# Side-chain swaps in a minibinder against a B12-binding domain

The surface this binder covers is a largely nonpolar stretch of helix, together with neighboring loops, strands and part of another helix. It belongs to the target, a B12-binding domain-containing protein from Streptomyces.

Target sequence: MVHSQHGLHVLVCGGVSDAHTWNLVCLQLLLEEAGHRVTNLGPCVTEELLARECLTRGPDAVVIGSVNGHGYQDGLRAVRRLRSEPSLAAVPVVVGGRLGVAGVRDADAADALRTAGCAAVFDDGDLEAFRVWVRRLARRRTRDRADVPRVTGGARR

The binder is a helical miniprotein of 63 residues.

Starting sequence: SEYDRLVGKFVDQLDEPERQHAAGEITLDQPFQKLYPHAKEHLAELRNAEDPQDYPRFIKGIF

In silico complex, binder last:
């Protein structure tokens, strides 16, 4: 029997205004290949649905993927909603994809996401940075079972 | 272009599951079960495409 020693439960969803599904399916595949269990809520997820599913399922992390150019705004709404739930305050939330119009990065919007409590923003197409962030989170969760408190940080390249 | 053909093929395979989900005929989990094998095939085709930039180009569109 083979199992991942560092497997996380990751909840994946699209932004509330984003109907794309292909990016979310591909994200799920990539996370599963790395040994993680994925709950994929699909596209067009409202912040209220996301909060309810997080409270019910208890994921280790939330990944919001968006490619329609409205991802900063949709992500900010979602992050603010999750942070308004005391029991979800420690759950890392990341936002990534083609978040701006025509894929243009918006540093102020990314900073607003981080200020709202987003653990990392992946808006430059660097999938490897996302993989590193997930791997580091998985290893920190293993150390947390040994009573070491952990402060989640943003991924840097 | 080969990139446009591969992406178009994938999008064409999405039309019915996306319609069914939007119409409330299937649950959130069902579209992904139908799309999962197609996404695997699509990623494999992009990795093996003649233009080595096709895979990075698609990956940038994911995340």
């Amino acid at each position: 029997m083979v199992h991942s020693q560092h497997g996380l439960h990751v909840l994946v969803c699209g932004g509330v205004s984003d109907a794309h599904t292909w990016n979310l399916v591909c994200l799920q595949l990539l996370l599963e290949e790395a040994g993680h269990r994925v709950t994929n809520l699909g596209p067009c997820v409202t912040e209220e649905l996301l909060a309810r599913e997080c409270l019910t399922r208890g994921p280790d992390a939330v990944v919001i993927g968006s490619v329609n150019g409205h991802g900063y705004q949709d992500g900010l709404r979602a992050v603010r909603r999750l942070r308004s739930e005391p029991s979800l305050a420690a759950v890392p939330v990341v936002v990534g994809g083609r978040l701006g119009v025509a894929g243009v990065r918006d540093a102020d919007a990314a900073d607003a996401l981080r200020t709202a409590g987003c653990a990392a923003v992946f808006d430059d197409g660097d999938l490897e940075a996302f993989r590193v962030w997930v791997r580091r989170l998985a290893r920190r969760r293993t150390r947390d079972r040994a009573d070491v408190p952990r402060v989640t940080g943003g991924a840097r390249r | 272009s080969e990139y446009d053909r591969l992406v178009g093929k994938f999008v064409d395979q999405l039309d019915e599951p996306e319609r069914q989900h939007a119409a409330g005929e299937i649950t959130l989990d069902q579209p992904f079960q139908k799309l999962y094998p197609h996404a695997k095939e699509h990623l494999a085709e992009l990795r093996n495409a003649e233009d080595p930039q096709d895979y990075p180009r698609f990956i940038k569109g994911i995340f």

Every structure and binding outcome here is predicted by computation, not measured. Each trial makes one or more swaps in the parent, the best design so far, and is compared with it.

## Trial 1

What does F10W/E18R do in the binder's first helix? Predicted binding is weaker, so the starting design remains the parent. One swap enlarges an aromatic ring and the other reverses a charge, but neither design can be placed reliably on the target, so contacts offer no explanation.

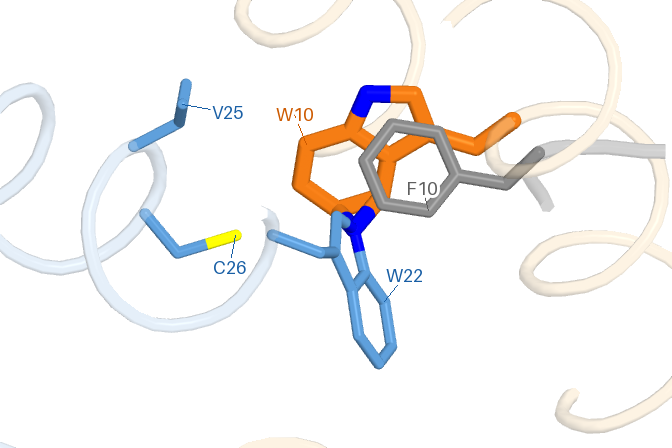
F10W near target Trp22, Val25 and Cys26, with the old side chain gray, the new one orange and target residues blue. Each close-up shows one of several predicted models, with close polar atoms joined by dashes; some don't hold up in repeat predictions, and the text doesn't count them.

## Trial 2

How does V11M/F32L, spanning the first and second helices, fare? Predicted affinity is far higher, and this becomes the parent. The binder now has a defined placement, with Met11 against target Trp22 and Leu32 against target Asn40 and Gly42. These nonpolar shapes may fit better than the old ones, though neither swap can be credited alone.

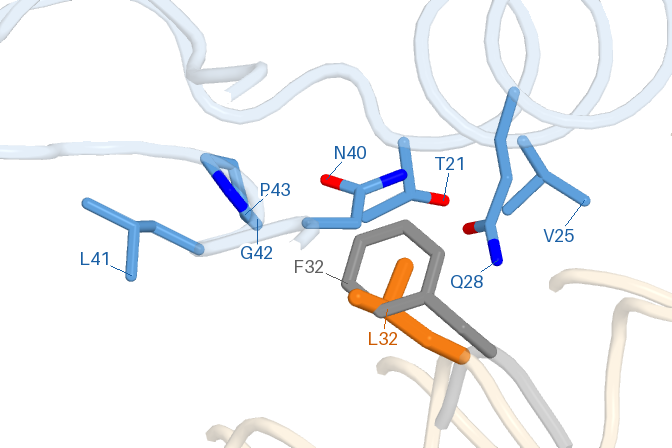
F32L with nearby target residues, including Val25, Asn40 and Gly42.

## Trial 3

What follows from L35I in the second helix? The calculation disfavors it. Binder Leu35 rests on target Val25, whereas isoleucine makes no lasting contact. Binder Tyr36, Ala39 and Phe63 also lose packing against target Glu32, Val25 and Gly65, respectively, suggesting that in this parent the altered branching shifts how the binder sits.

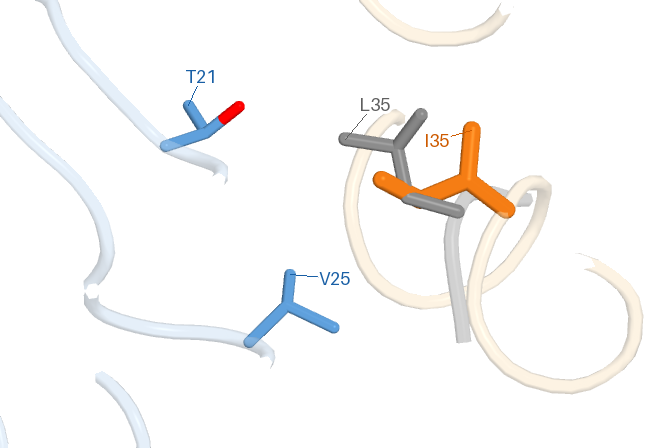
L35I beside target Thr21 and Val25.

## Trial 4

How does K60T in the third helix affect binding? Predicted binding is far weaker. Binder Lys60 lies against target loop residue Gly125, and with threonine the binder has no reliable placement. Threonine branches close to the backbone and suits helices poorly, which is one possible cause.

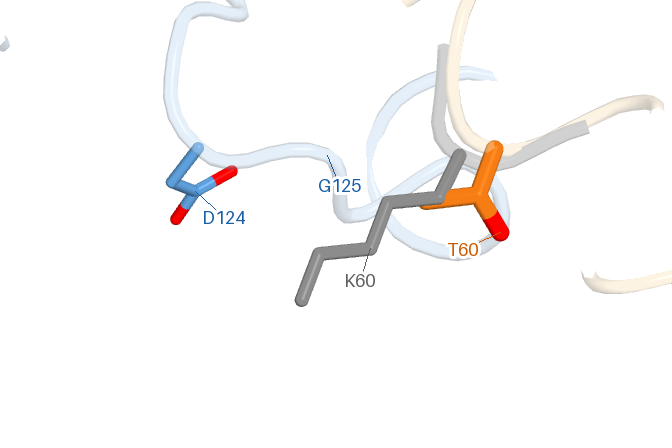
K60T beside target Asp124 and Gly125.

## Trial 5

What happens with P31L in the second helix? The calculation strongly favors it, making it the parent. Binder Pro31 has no persistent target contact, and leucine only grazes target Thr21. Binder Leu28 gains packing on target Gly42, while binder Glu18 loses its packing on Thr21. With so little direct contact, the benefit may come from a more regular helix once proline is gone.

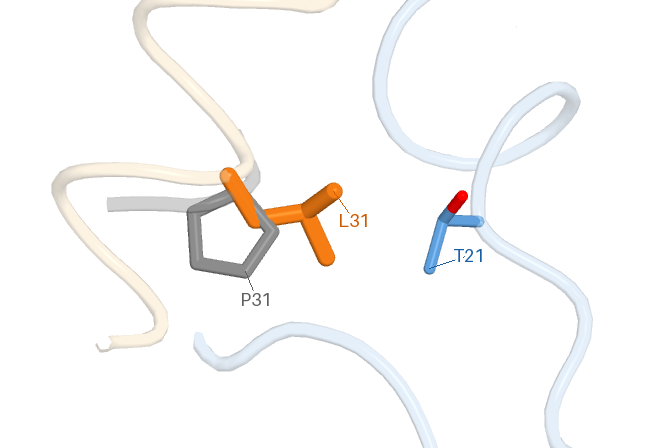
P31L beside target Thr21.

## Trial 6

What is the effect of E18S/I62Q, in the first and third helices? Predicted affinity is far lower. Serine lacks binder Glu18's hydrogen bond to target Thr21, and glutamine leaves target Cys26 and Leu27, where binder Ile62 sits, for target Trp22. Binder Phe10, Tyr36 and Phe63 also lose contacts. The missing bond, a polar group at a nonpolar patch, or both could be responsible.

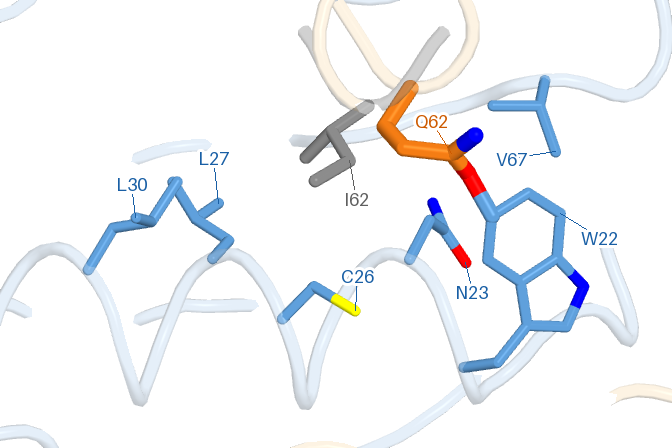
I62Q among target residues including Trp22, Cys26 and Leu27.

## Trial 7

Where does Y36L/I59Q, in the second and third helices, rank? It is disfavored. Binder Leu36 keeps tyrosine's contacts with target Gln28 and Leu29 and adds Val25, but loses the packing and hydrogen bond to target Glu32. Binder Gln59 touches target Leu127, as isoleucine does. The lost hydroxyl is a plausible cost, though the swaps are not tested separately.

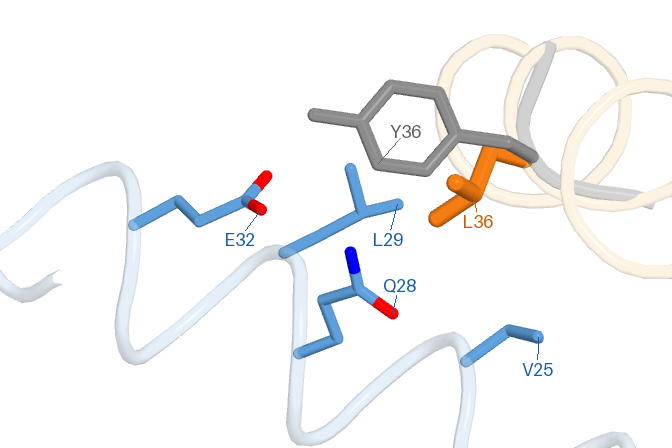
Y36L with target Val25, Gln28, Leu29 and Glu32.

## Trial 8

What does L35P do in the second helix? Predicted binding is much weaker. The parent's Leu35 contacts target Val25, while the proline variant cannot be positioned with confidence. Proline lacks the backbone hydrogen that helical bonding needs, so it probably distorts this segment.

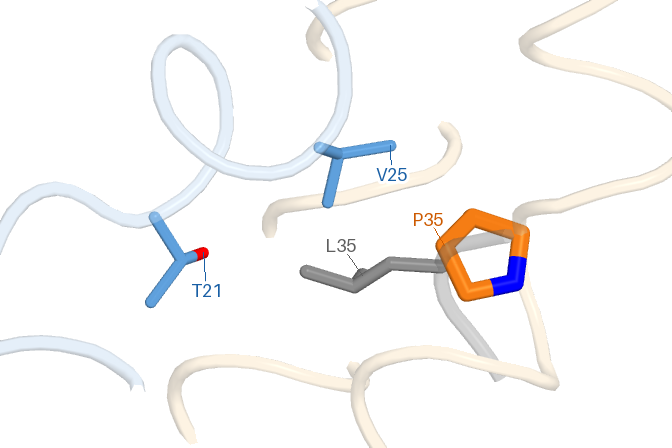
L35P beside target Thr21 and Val25.

## Trial 9

How does F63Y at the binder's C-terminus compare? Predicted affinity is about the same, and the parent stays. Both rings occupy a pocket that includes target Leu27, Val63, Val95, Phe122 and Phe130. Tyrosine adds hydrogen bonds to the backbone of target Ile64, Val94 and Gly96, which may only repay the cost of taking its hydroxyl out of water.

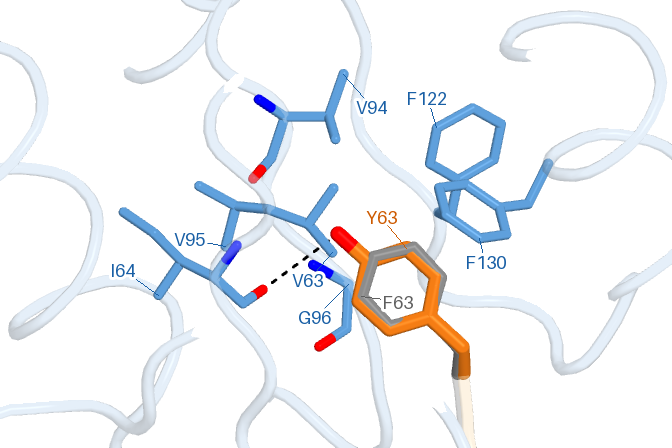
F63Y among target residues including Ile64, Val94, Gly96 and Phe122.

## Trial 10

What comes of H21D in the first helix? Predicted binding is essentially unchanged. Neither histidine nor aspartate holds a target contact here. Binder Leu35 gains packing on target Thr21 as binder Glu18 loses its hydrogen bond to that residue, changes that may offset each other.

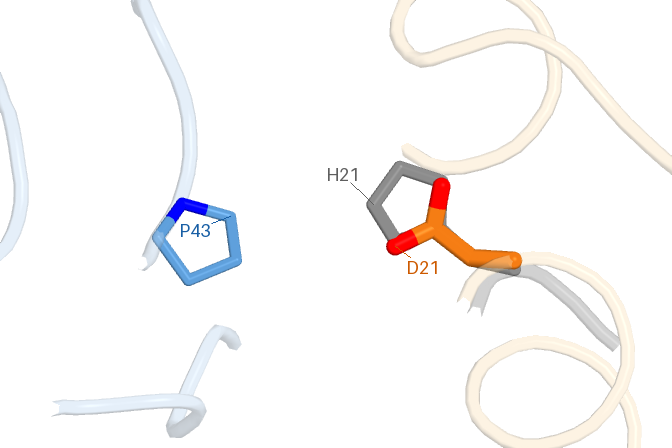
H21D near target Pro43.

## Trial 11

How does the design respond to L32A in the second helix? Predicted affinity is much lower. Binder Leu32 reaches target Asn40, whereas alanine merely brushes target Val25. Binder Phe10, Glu18 and Phe63 lose interactions too, which suggests that leucine's bulk helps seat the whole binder.

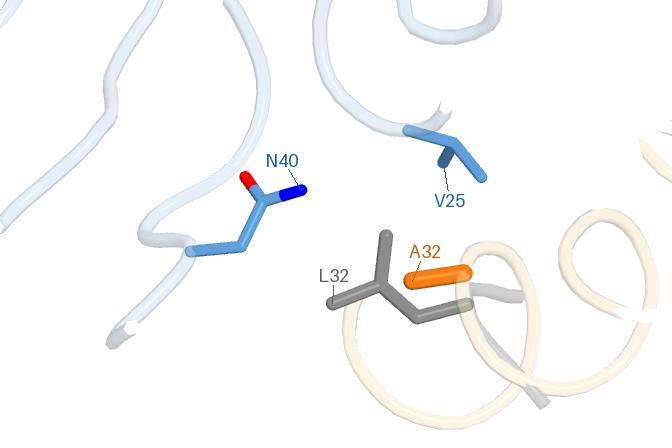
L32A with target Val25 and Asn40.

## Trial 12

What does K60Q do in the third helix? The calculation rates it about level with the parent. Glutamine lies against target Gly125 just as lysine does. Positive charge therefore seems dispensable, and threonine's earlier penalty more likely reflects its short, branched shape.

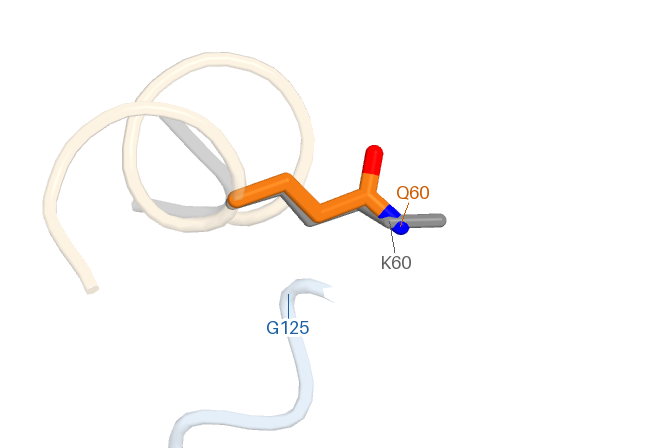
K60Q beside target Gly125.

## Trial 13

How does F63W fare at the end of the chain? Predicted affinity hardly moves. Tryptophan keeps much of the pocket packing, and its backbone forms a hydrogen bond with that of target Gly125. Binder Ile62, however, loses target Cys26 and Leu27, so the larger ring may fit at its neighbor's expense.

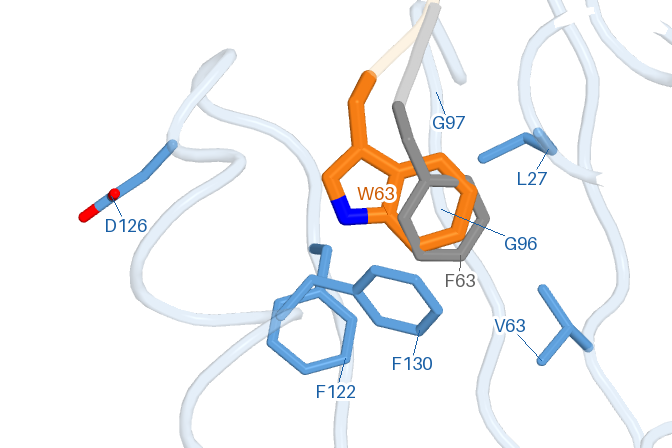
F63W among target residues including Leu27, Val63, Phe122 and Phe130.

## Trial 14

What results from L14V in the first helix? Predicted binding is stronger, and the variant becomes the parent. Valine, like leucine, touches target Trp22. Binder Glu18 exchanges its earlier hydrogen bond to target Thr21 for one to the Trp22 backbone and packs against target His20 and Thr21, while binder Ile62 loses target Leu27. The smaller side chain may let the helix settle closer.

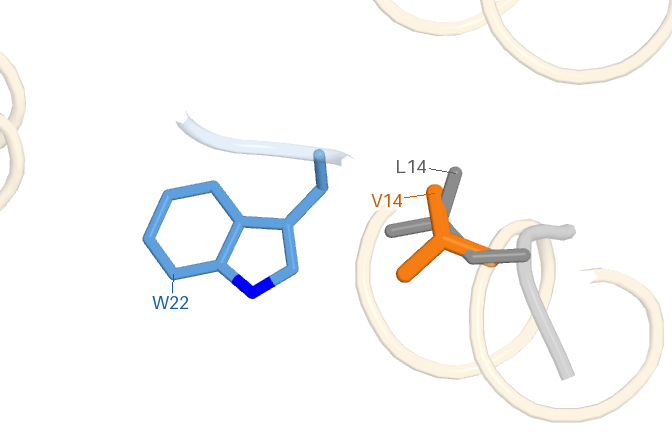
L14V beside target Trp22.

## Trial 15

What happens with R19E/L35I, in the first and second helices? Predicted binding is about equal, so the parent is kept. Binder position 19 stays clear of the target with either charge, and Ile35 matches leucine's contacts with target Thr21, Trp22 and Val25. Isoleucine's cost in trial 3 may depend on the parent, although compensation by R19E cannot be excluded.

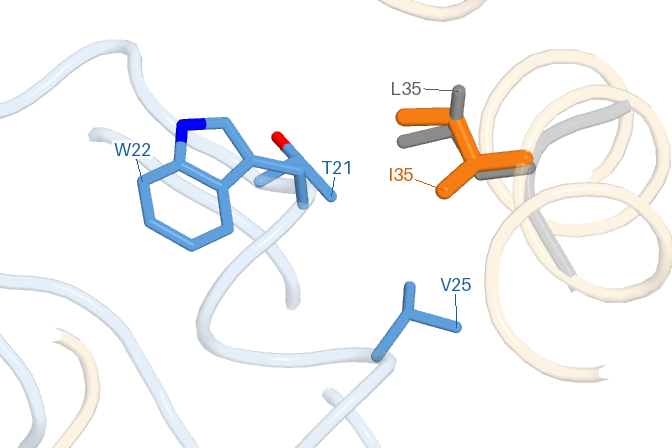
L35I with target Thr21, Trp22 and Val25.

## Trial 16

What is the effect of G61E in the third helix? Predicted affinity stays similar. Binder Gly61 only skims target Trp22 and Val67, while glutamate forms a salt bridge with target Arg98. Water competes for charged groups, which may explain why the pairing brings no clear gain.

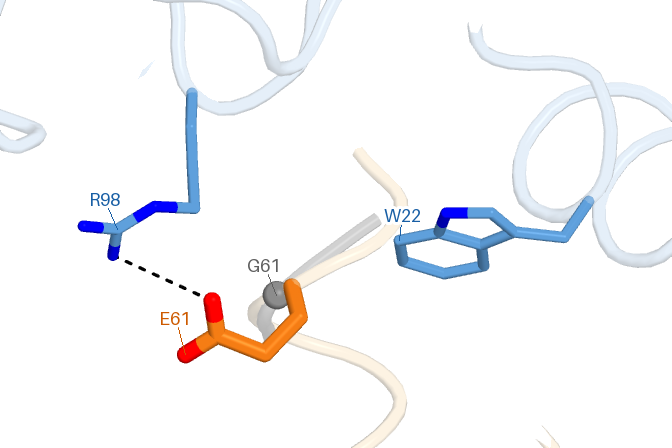
G61E with target Trp22 and Arg98.

## Trial 17

How does L32T/I62T, in the second and third helices, compare? The calculation strongly disfavors it. Binder Thr32 loses target Asn40 and scarcely meets Val25. Binder Thr62 keeps target Cys26 but gives up Trp22 and Asn23. Both side chains become smaller and more polar, so reduced packing is a likely cause, with each swap's share unknown.

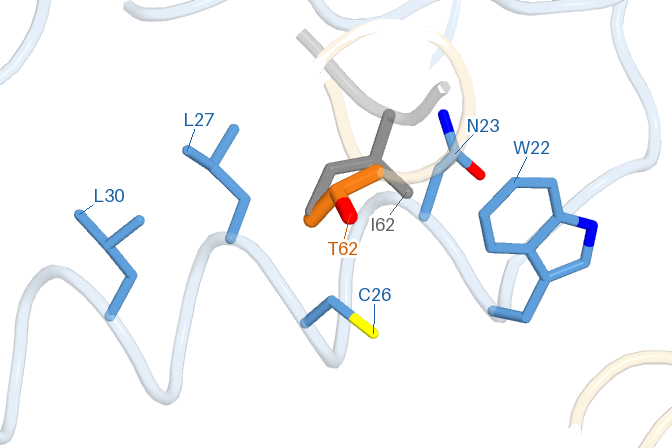
I62T among target residues including Trp22, Asn23 and Cys26.

## Trial 18

What does Y55F/G61Q do in the third helix? Predicted binding is much the same, and the parent stays. Either ring at binder position 55 makes only glancing contact around target Leu30, while Gln61 leans on target Arg98. Binder Phe63 trades target Val63, Gly96 and Phe122 for Gly125 and Leu127, so gains and losses may cancel.

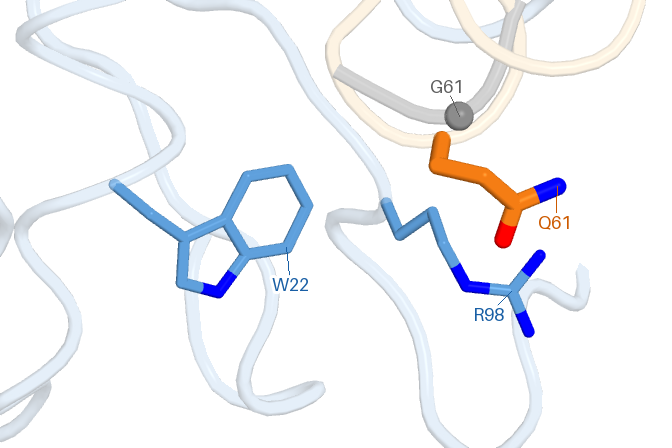
G61Q with target Trp22 and Arg98.

## What this target wants from a binder

The best design comes from trial 14 and carries V11M/L14V/P31L/F32L. Its interface is confidently modelled, and its predicted binding is far stronger than that of the start.

Final sequence: SEYDRLVGKFMDQVDEPERQHAAGEITLDQLLQKLYPHAKEHLAELRNAEDPQDYPRFIKGIF

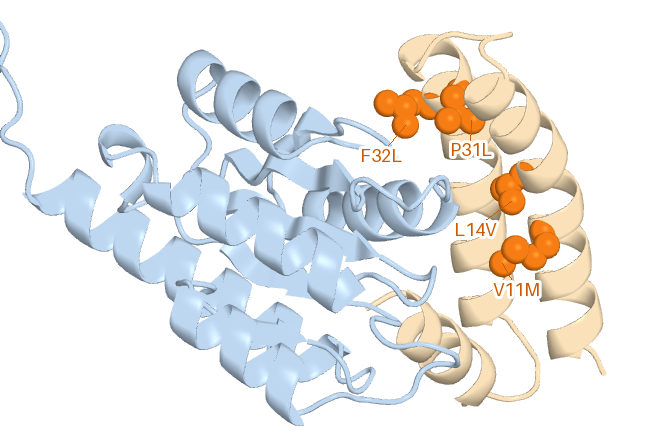
The final complex, with the target pale blue, the binder pale orange and the side chains that differ from the start as orange spheres.

The predictions favor nonpolar cover for the target helix bearing Trp22, Val25, Cys26 and Leu29. Binder Phe10, Met11, Val14, Leu35, Phe58 and Ile62 gather around Trp22, and binder Tyr36, Ala39 and Leu43 continue along that helix. Leucine is the preferred residue among those tried at binder positions 31 and 32, and phenylalanine, tyrosine and tryptophan serve about equally in the pocket at binder position 63.

Polar contacts complete the modelled interface: binder Glu18 bonds to the backbone of target Thr21 and Trp22, binder Tyr36 to target Glu32, and binder Arg47 pairs with target Glu33. Binder position 60 accepts a long side chain, charged or neutral.

The calculations argue against proline at binder positions 31 and 35, threonine at 60 and alanine at 32. Paired swaps also caution against polar replacements for Ile62 and against removing Tyr36. Extra hydrogen bonds or a salt bridge near the binder's C-terminus bring no clear rise in predicted affinity.